Biochemist: The target is a SnoaL-like domain-containing protein.

Target sequence: MDPKAEAEDIHQRREGKTSKSTAANNKAIVLEAIETLFNKRDYAAAERFWSPNYIQHSAHIAPGRDGLFGLVKSPPDTLNYEHDMIVAEGNLVIVHGRFSGSGAPTSWIAADILVMEEGVLAEHWDDTQDEATSVQSKSGNPMFGSSFPG

Starting minibinder: SASFVANLSEEEFKEYVRNYLRRILRLERVIEAAEEEGADEDAIERLKRQLRRLTRELLEVVREWLEARRRRRQ

Predicted structure:
């Protein structure tokens, strides 16, 4: 095989594989991290998903990994997260979902933007809103999934 | 940087992301309904291409904004 053609072929395969498998892998990591922390509350197991240098930009969460885990520990054990959309490209992941069971009168609809580094969650921004009922909704469209809450 | 996205405040950026997410979720519901009705395969594929385009646009917006914030920290 011509060395130049082989080098170009390896580059194309690696780049294509890296792009697709990185995004798919990063989506899987994020979903497992969220499940382990928010739904299972297995803090020891969850710790490996977050960078020790984790940078938090949310107004609702104290800094670092400790701030996030501390936030999750304060709601009742009924706290639950479910996503209805997750997208990724390279090291960026965006997940949209619902936090319910916090003890608050409404669920929260969150968009979470995550920067991945070497297979762990390294940096995070969010946008969180109270979930509107059909009566409260001005648009007539649910904020999560395909139906309004109760 | 001089691009429109790079100059959004964090609040403006969040609103922009929220608007894209709303459009994406609506389109996903349309696709799901079309699949349940057994709509034409080509029509479903056109909707899926539109969904992929919106998703790419959202991710491009996010990347550009994050890159601009990193440059300001340098």
């Amino acid at each position: 095989m011509d060395p130049k053609a082989e080098a170009e072929d390896i580059h194309q395969r690696r780049e294509g594989k890296t792009s697709k498998s990185t995004a798919a892998n990063n989506k899987a990591i994020v979903l497992e991290a969220i499940e382990t922390l928010f739904n299972k509350r297995d803090y020891a197991a969850a710790e490996r998903f977050w960078s020790p240098n984790y940078i938090q930009h949310s107004a609702h969460i104290a800094p670092g990994r400790d701030g996030l885990f501390g936030l999750v520990k304060s709601p009742p054990d009924t706290l639950n997260y479910e996503h209805d959309m997750i997208v990724a490209e390279g090291n960026l992941v965006i997940v949209h979902g619902r936090f319910s069971g916090s003890g608050a009168p409404t669920s929260w609809i969150a968009a979470d933007i995550l920067v991945m580094e070497e297979g762990v969650l390294a940096e995070h921004w969010d946008d969180t809103q109270d979930e509107a009922t059909s009566v409260q909704s001005k648009s007539g469209n649910p904020m999560f999934g395909s139906s309004f809450p109760g | 940087s001089a691009s429109f996205v790079a100059n959004l405040s964090e609040e403006e950026f969040k609103e922009y992301v929220r608007n894209y997410l709303r459009r994406i979720l609506r389109l996903e519901r349309v696709i799901e309904a079309a699949e349940e009705e057994g709509a034409d395969e080509d029509a479903i594929e056109r909707l899926k291409r539109q969904l992929r385009r919106l998703t790419r646009e959202l991710l491009e917006v996010v990347r550009e904004w994050l890159e601009a914030r990193r440059r300001r920290r340098q």

The structures and binding effects we discuss are all computed, and none is measured.

What happens with Leu59Asn/Arg63Glu/Trp65Tyr/Arg69Val?

Structural biologist: All four sit on the binder's helix 3. Leu59 rests against the target's Val87, Ala88 and Ile94, while Arg63 meets Leu92 and holds Glu89 by a salt bridge and a backbone hydrogen bond. Trp65 lies against target Trp125, and Arg69 grazes His57. The mutant ranks worse than the starting design, our template, and cannot be placed reliably. Lost nonpolar contact and a reversed charge are plausible causes, but their effects are entangled.

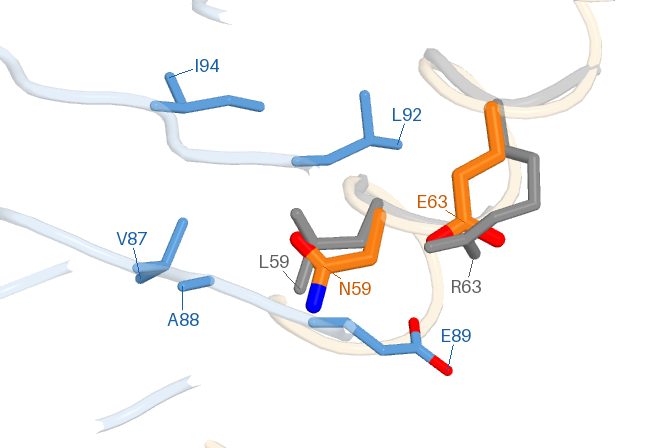
Leu59Asn and Arg63Glu are overlaid on the template's pose near target Val87, Glu89 and Ile94, with old side chains gray, new ones orange and target residues blue. The close-ups each come from a single predicted structure, whose polar contacts are dashed; the text counts only contacts that most of the models share.

Biochemist: How about Arg18Ser/Ile24Trp/Glu28Val/Arg63Ile?

Structural biologist: On helix 2, Arg18 forms a salt bridge with target Asp127 and leans on Gln129, Ile24 touches Met85, and Glu28 skims Asp84 and Met85. Arg63 holds Glu89. This combination ranks lower, with no dependable binding arrangement. Neither serine nor isoleucine can make a salt bridge, which may contribute.

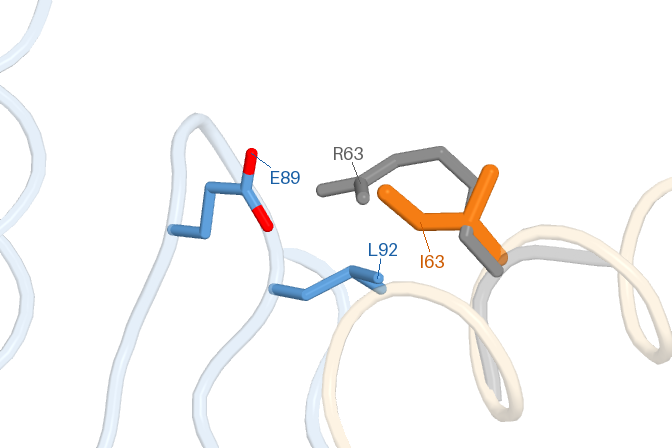
Arg63Ile is overlaid on the template's pose beside target Glu89 and Leu92.

Biochemist: And Val62Gln alone?

Structural biologist: Val62, on helix 3, sits against Ile94 in one of the target's strands. The replacement is expected to reduce affinity, and the complex becomes uncertain. A longer, polar side chain probably fits poorly against that hydrocarbon surface.

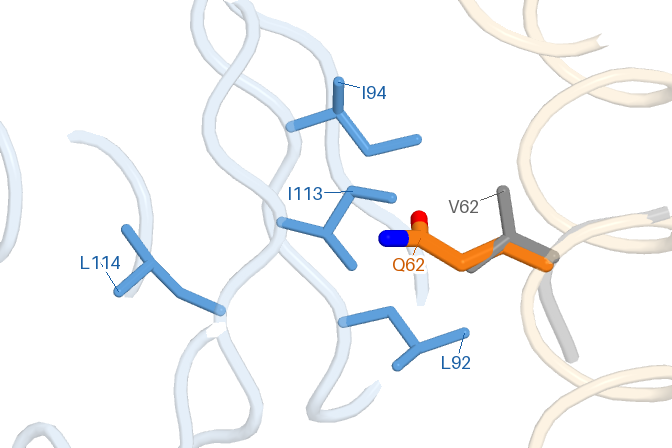
Val62Gln is overlaid on the template's pose near target Leu92, Ile94 and Ile113.

Biochemist: What about Arg18Ala/Arg29Ala/Thr55Ile/Arg69Asp?

Structural biologist: Arg18 pairs with target Asp127, and Arg29, further along helix 2, hydrogen bonds to the backbone of Gly145 and touches Ser146 in a target loop. Thr55 meets Val87, and Arg69 brushes His57. The mutant ranks worse, without a trustworthy placement. Alanines cannot supply the arginines' polar contacts, though no single replacement can be blamed.

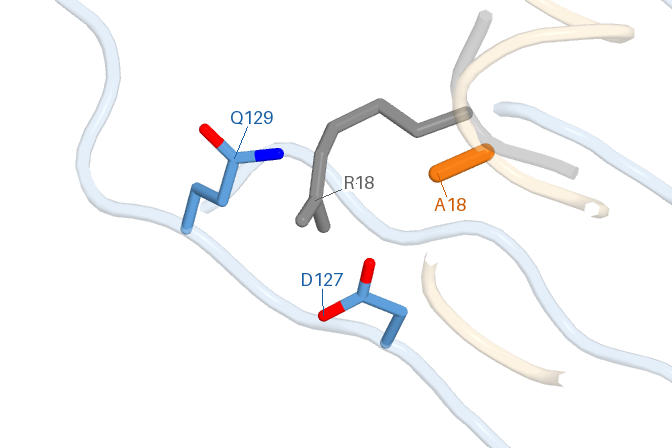
Arg18Ala is shown with target Asp127 and Gln129.

Biochemist: How does Leu59Tyr fare?

Structural biologist: Leu59 covers the target's Val87, Ala88 and Ile94. With tyrosine the design ranks lower, and its position on the target is unresolved. The patch seems to suit a compact aliphatic side chain better than a long ring ending in a hydroxyl.

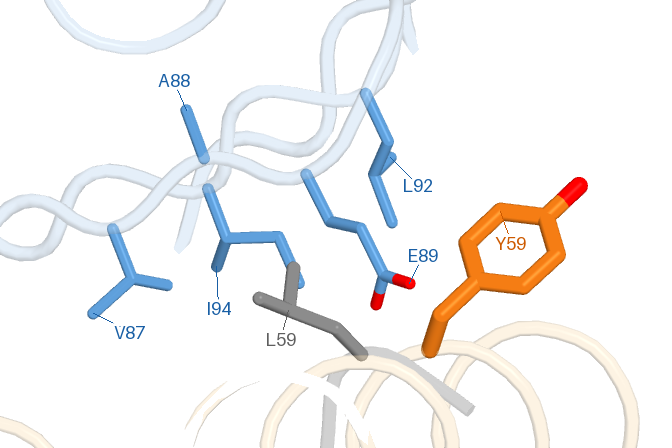
Leu59Tyr is shown near target Val87, Ala88, Glu89, Leu92 and Ile94.

Biochemist: What does Arg69Lys do?

Structural biologist: Arg69 has only a glancing contact with target His57. The ranking is about level, so the template stays. Lysine brushes His57 and Trp125, and keeping the charge at such a peripheral position apparently disturbs little.

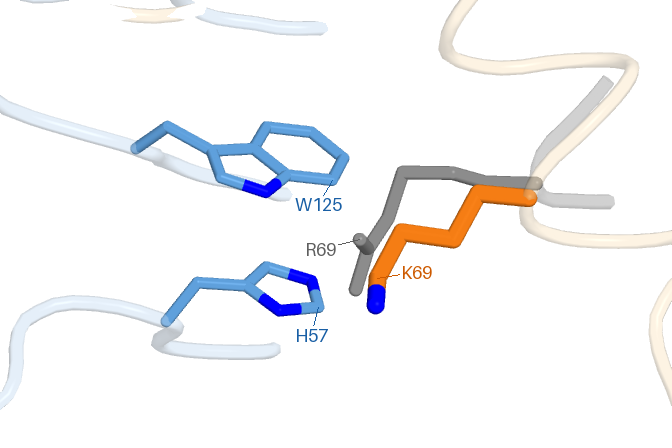
Arg69Lys is shown with target His57 and Trp125.

Biochemist: And Arg73Phe?

Structural biologist: Arg73, at the end of helix 3, makes a salt bridge with target Glu123. Predicted affinity is essentially unchanged, and we keep the template. Phenylalanine finds no lasting partner, and binder Leu59 loses its contact with Val87. The bridge looks dispensable, perhaps because water competes well for charges at an interface's edge.

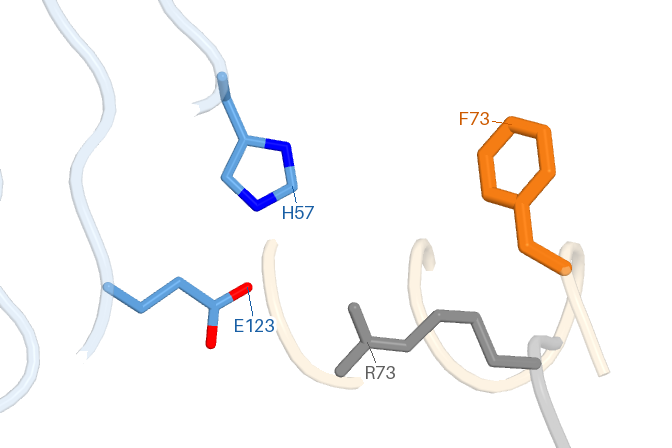
Arg73Phe is shown with target His57 and Glu123.

Biochemist: What about Arg18Phe?

Structural biologist: Arg18 reaches target Asp127 and Gln129. This replacement is expected to reduce affinity, and no convincing complex emerges. Phenylalanine keeps the bulk but offers neither charge nor hydrogen bond donors, suggesting that size alone is insufficient here.

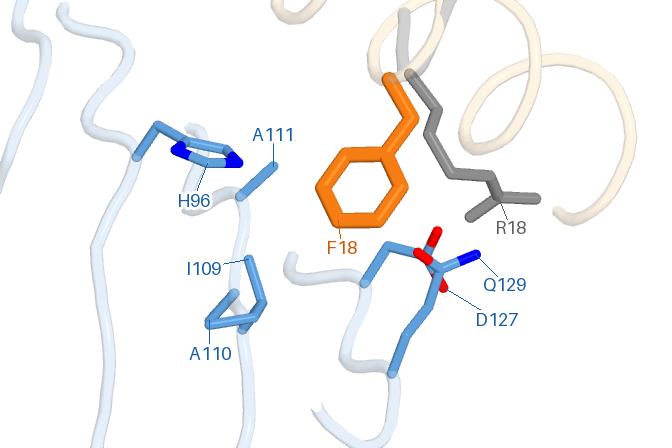
Arg18Phe is shown near target His96, Ala111, Asp127 and Gln129.

Biochemist: What happens with Arg63Glu by itself?

Structural biologist: Arg63 engages both the side chain and backbone of target Glu89 and rests on Leu92. The mutant ranks worse, and its placement is unreliable. Glutamate cannot donate the hydrogen bond and would likely repel Glu89. This replacement is harmful even without its companions from the first mutant.

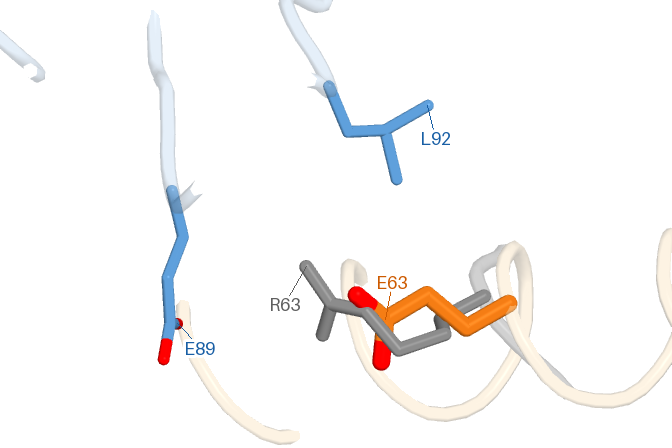
Arg63Glu is shown with target Glu89 and Leu92.

Biochemist: How about Gln50Arg/Leu59Arg/Val61Ile/Ala68Gly?

Structural biologist: Of these helix 3 residues, only Leu59 consistently touches the target, at Val87, Ala88 and Ile94. The set ranks lower, with no well-defined docking. Arginine would bring charge onto a nonpolar patch, and glycine could loosen the helix, but the two effects can't be separated.

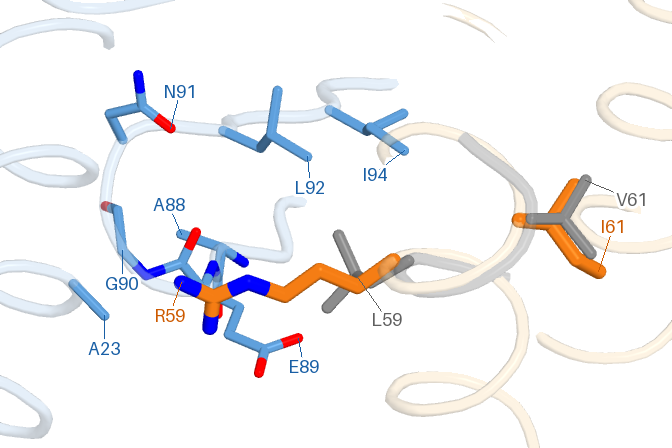
Leu59Arg and Val61Ile are overlaid on the template's pose near target Ala88, Glu89, Leu92 and Ile94.

Biochemist: And Val62Leu?

Structural biologist: Val62 nestles against target Ile94. Leucine is expected to reduce affinity, again leaving the binding arrangement in doubt. Since both polar glutamine and nonpolar leucine fare worse, I infer that space is limited and favors valine's short, branched shape.

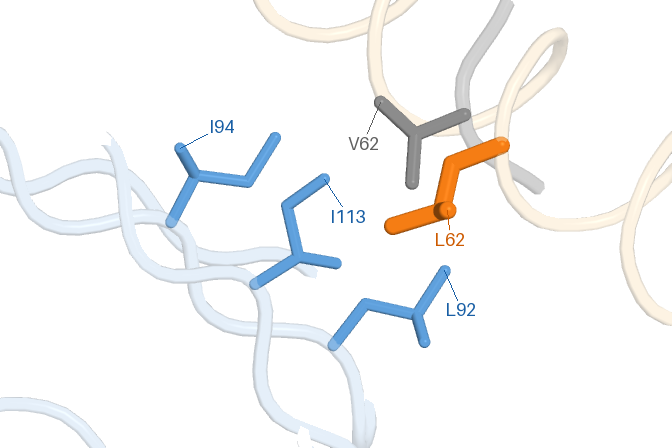
Val62Leu is shown with target Leu92, Ile94 and Ile113.

Biochemist: What does Arg22Asn do?

Structural biologist: Arg22 lies on helix 2 and has no persistent partner on the target. The mutant ranks far better and becomes the template. Asn22 has no such partner either, but binder Arg29 now touches target Pro142 and hydrogen bonds to its backbone. The effect may be indirect, since removing a charge from an arginine-rich helix could let its neighbors settle differently.

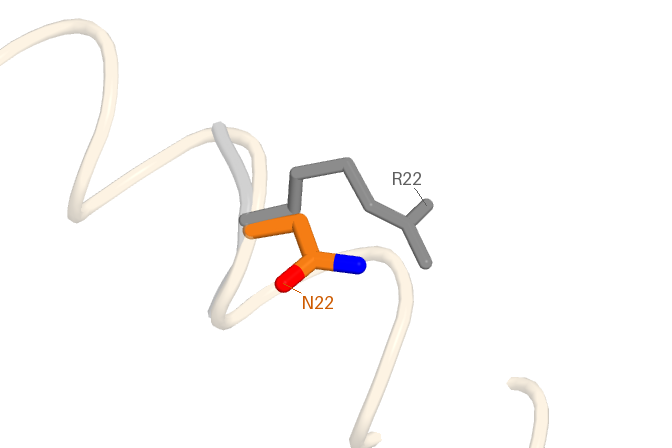
Arg22Asn is shown with no target residue close enough to draw.

Biochemist: On that template, what about Arg63Lys?

Structural biologist: Here Arg63 hydrogen bonds to target Asn91 and the backbone of Glu89, and lies along Leu92. The mutant ranks far worse. Lysine only grazes Leu92, the binder shifts, and its Leu59 loses contact with Ile94. Positive charge is evidently not enough, and the position probably needs arginine's reach and broad, hydrogen-bonding guanidinium group.

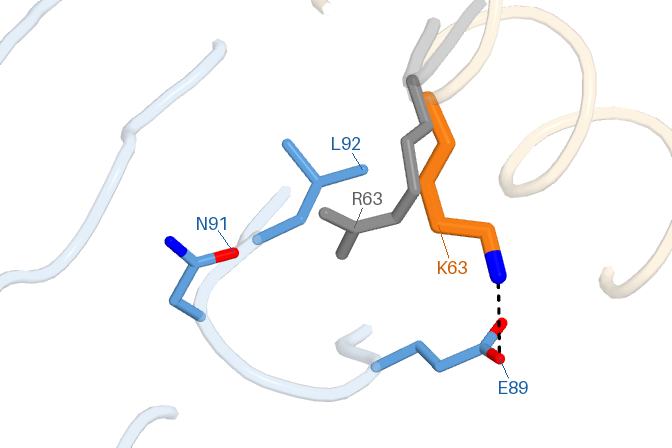
Arg63Lys is shown with target Glu89, Asn91 and Leu92.

Biochemist: How does Leu66Tyr fare?

Structural biologist: Leu66, on helix 3, leans against target Trp125. The replacement is expected to enhance affinity greatly, and it joins Asn22 in the template. Tyrosine keeps Trp125 and also reaches Val115. Elsewhere, binder Lys14 gains contact with Asp126, while Leu59 loses contact with Leu92. The ring likely covers nonpolar surface that leucine leaves open.

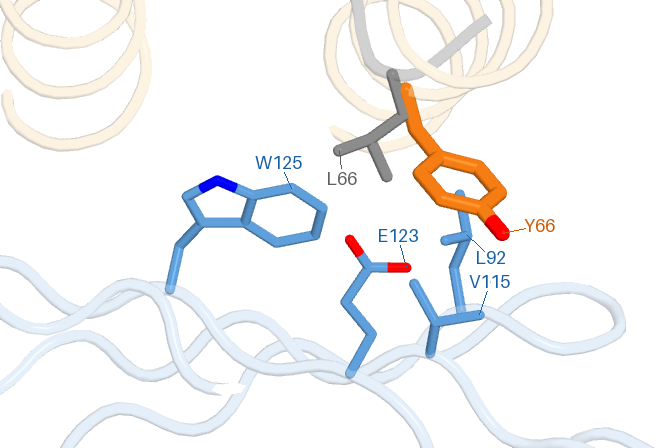
Leu66Tyr is shown with target Leu92, Val115, Glu123 and Trp125.

Biochemist: And Arg26Tyr/Glu28Met/Arg29Tyr/Arg63Phe?

Structural biologist: Arg26 skims target Asn141, and Glu28 skims Asp84 and Met85. Arg29 hydrogen bonds to the backbones of Pro142 and Gly145, as Arg63 does to Asn91 and the Glu89 backbone. This mutant ranks far lower and has no credible placement. Aromatic rings probably cannot reproduce those networks, though Arg29's share is unknown because Arg63 changes too.

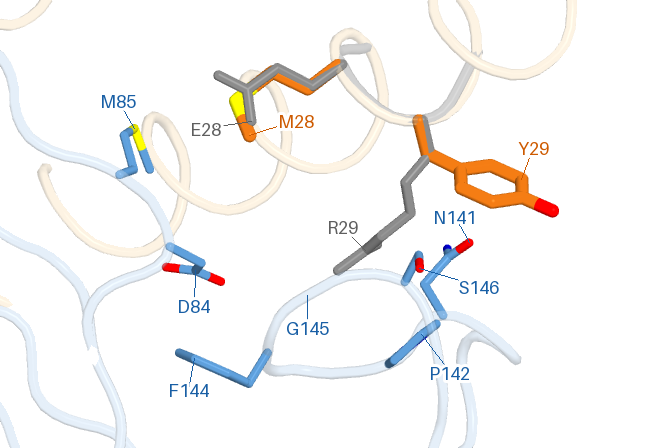
Arg29Tyr and Glu28Met are overlaid on the template's pose near target Asp84, Met85, Pro142 and Gly145.

Biochemist: What about Lys14Gln?

Structural biologist: Lys14, on helix 2, hydrogen bonds to the backbone of target Asp126 and lies against Asp126 and Asp127. Glutamine is expected to reduce affinity sharply, and the complex is poorly defined. Being shorter and neutral, it presumably suits this acidic stretch less well.

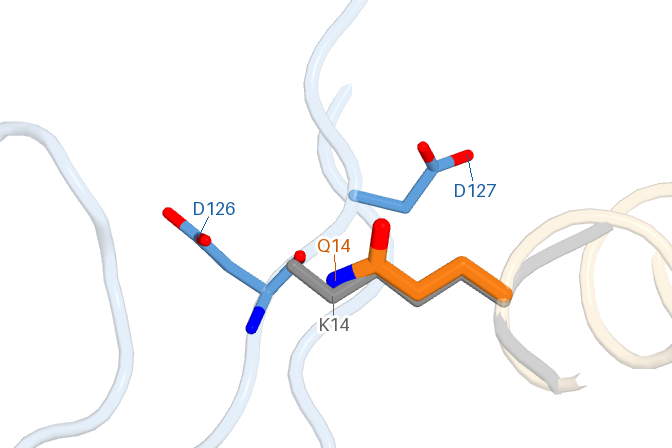
Lys14Gln is overlaid on the template's pose beside target Asp126 and Asp127.

Biochemist: And Arg18Gly?

Structural biologist: In this template, Arg18 bridges to target Asp127 and hydrogen bonds to Gln129. The mutant ranks far worse, with no reliable fit. Glycine may weaken the helix, but every residue tried here also gives up arginine's polar contacts, which is the likelier common cause.

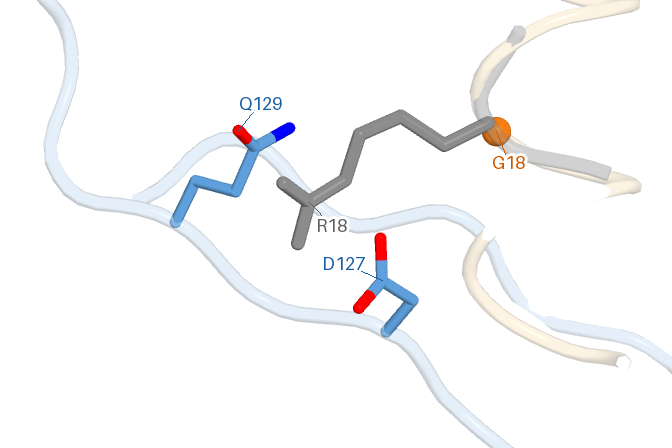
Arg18Gly is overlaid on the template's pose beside target Asp127 and Gln129.

Biochemist: What happens with Glu15Arg/Asn19Asp/Lys48Ala/Arg52Asp?

Structural biologist: Glu15 and Asn19 are on helix 2, Lys48 and Arg52 are on helix 3, and none maintains contact with the target. The mutant ranks better, and all four replacements enter the template. The new residues also stay clear of the target, so contacts don't explain the gain. A better charge balance within the binder is possible, but no replacement can be singled out.

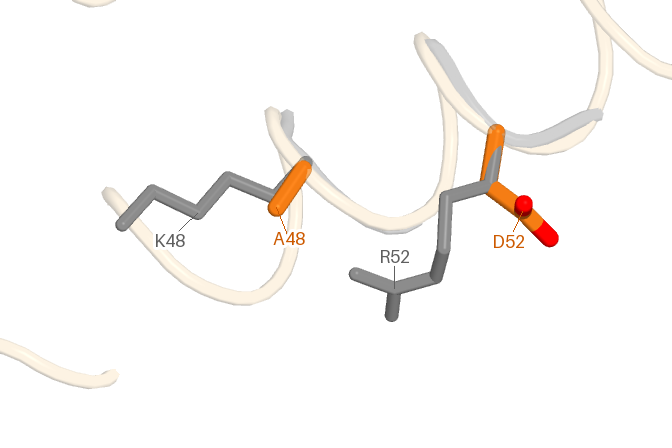
Arg52Asp and Lys48Ala are shown with no target residue close enough to draw.

Biochemist: Which design comes out best overall?

Structural biologist: That one, carrying Glu15Arg/Asn19Asp/Arg22Asn/Lys48Ala/Arg52Asp/Leu66Tyr. It ranks far better than the starting design, and its interface is predicted with confidence.

Final sequence: SASFVANLSEEEFKRYVRDYLNRILRLERVIEAAEEEGADEDAIERLARQLDRLTRELLEVVREWYEARRRRRQ

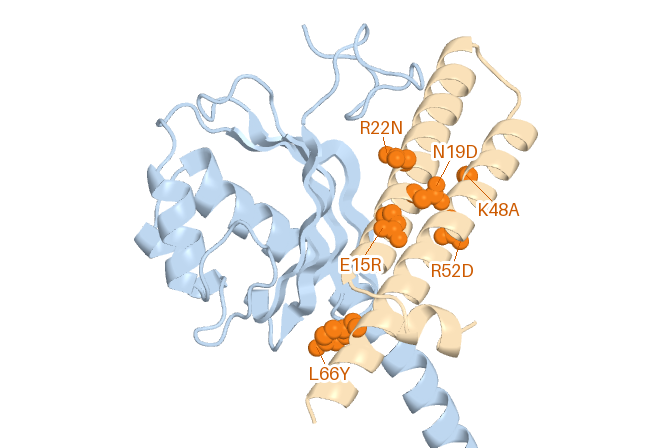
The final complex shows the target in pale blue and the binder in pale orange, with side chains that differ from the start as orange spheres.

Biochemist: So what does this target want from a binder?

Structural biologist: The predictions favor two helices laid across its strands, with a nonpolar center and polar anchors around it. Binder Leu59 and Val62 suit the patch around target Val87, Leu92 and Ile94, while an aromatic tyrosine at 66 covers Val115 and Trp125. The binder's Phe13, Val17, Leu21, Leu25 and Leu58 add nonpolar contact with Ile113, Met85, His96 and Ile94, although none is varied here.

The favored anchors are binder Lys14 at target Asp126, Arg18 at Asp127 and Gln129, and Arg63 at Glu89 and Asn91. Arg29 holds the loop around Pro142 and Gly145, but is never replaced alone. The edge is more forgiving, accepting lysine at 69 or phenylalanine at 73. Positions off the interface matter too, with asparagine preferred over arginine at 22.

The predictions argue against enlarging Val62, putting bulky or polar residues at 59, removing the positive charge at 14 or 18, and replacing Arg63, even with lysine.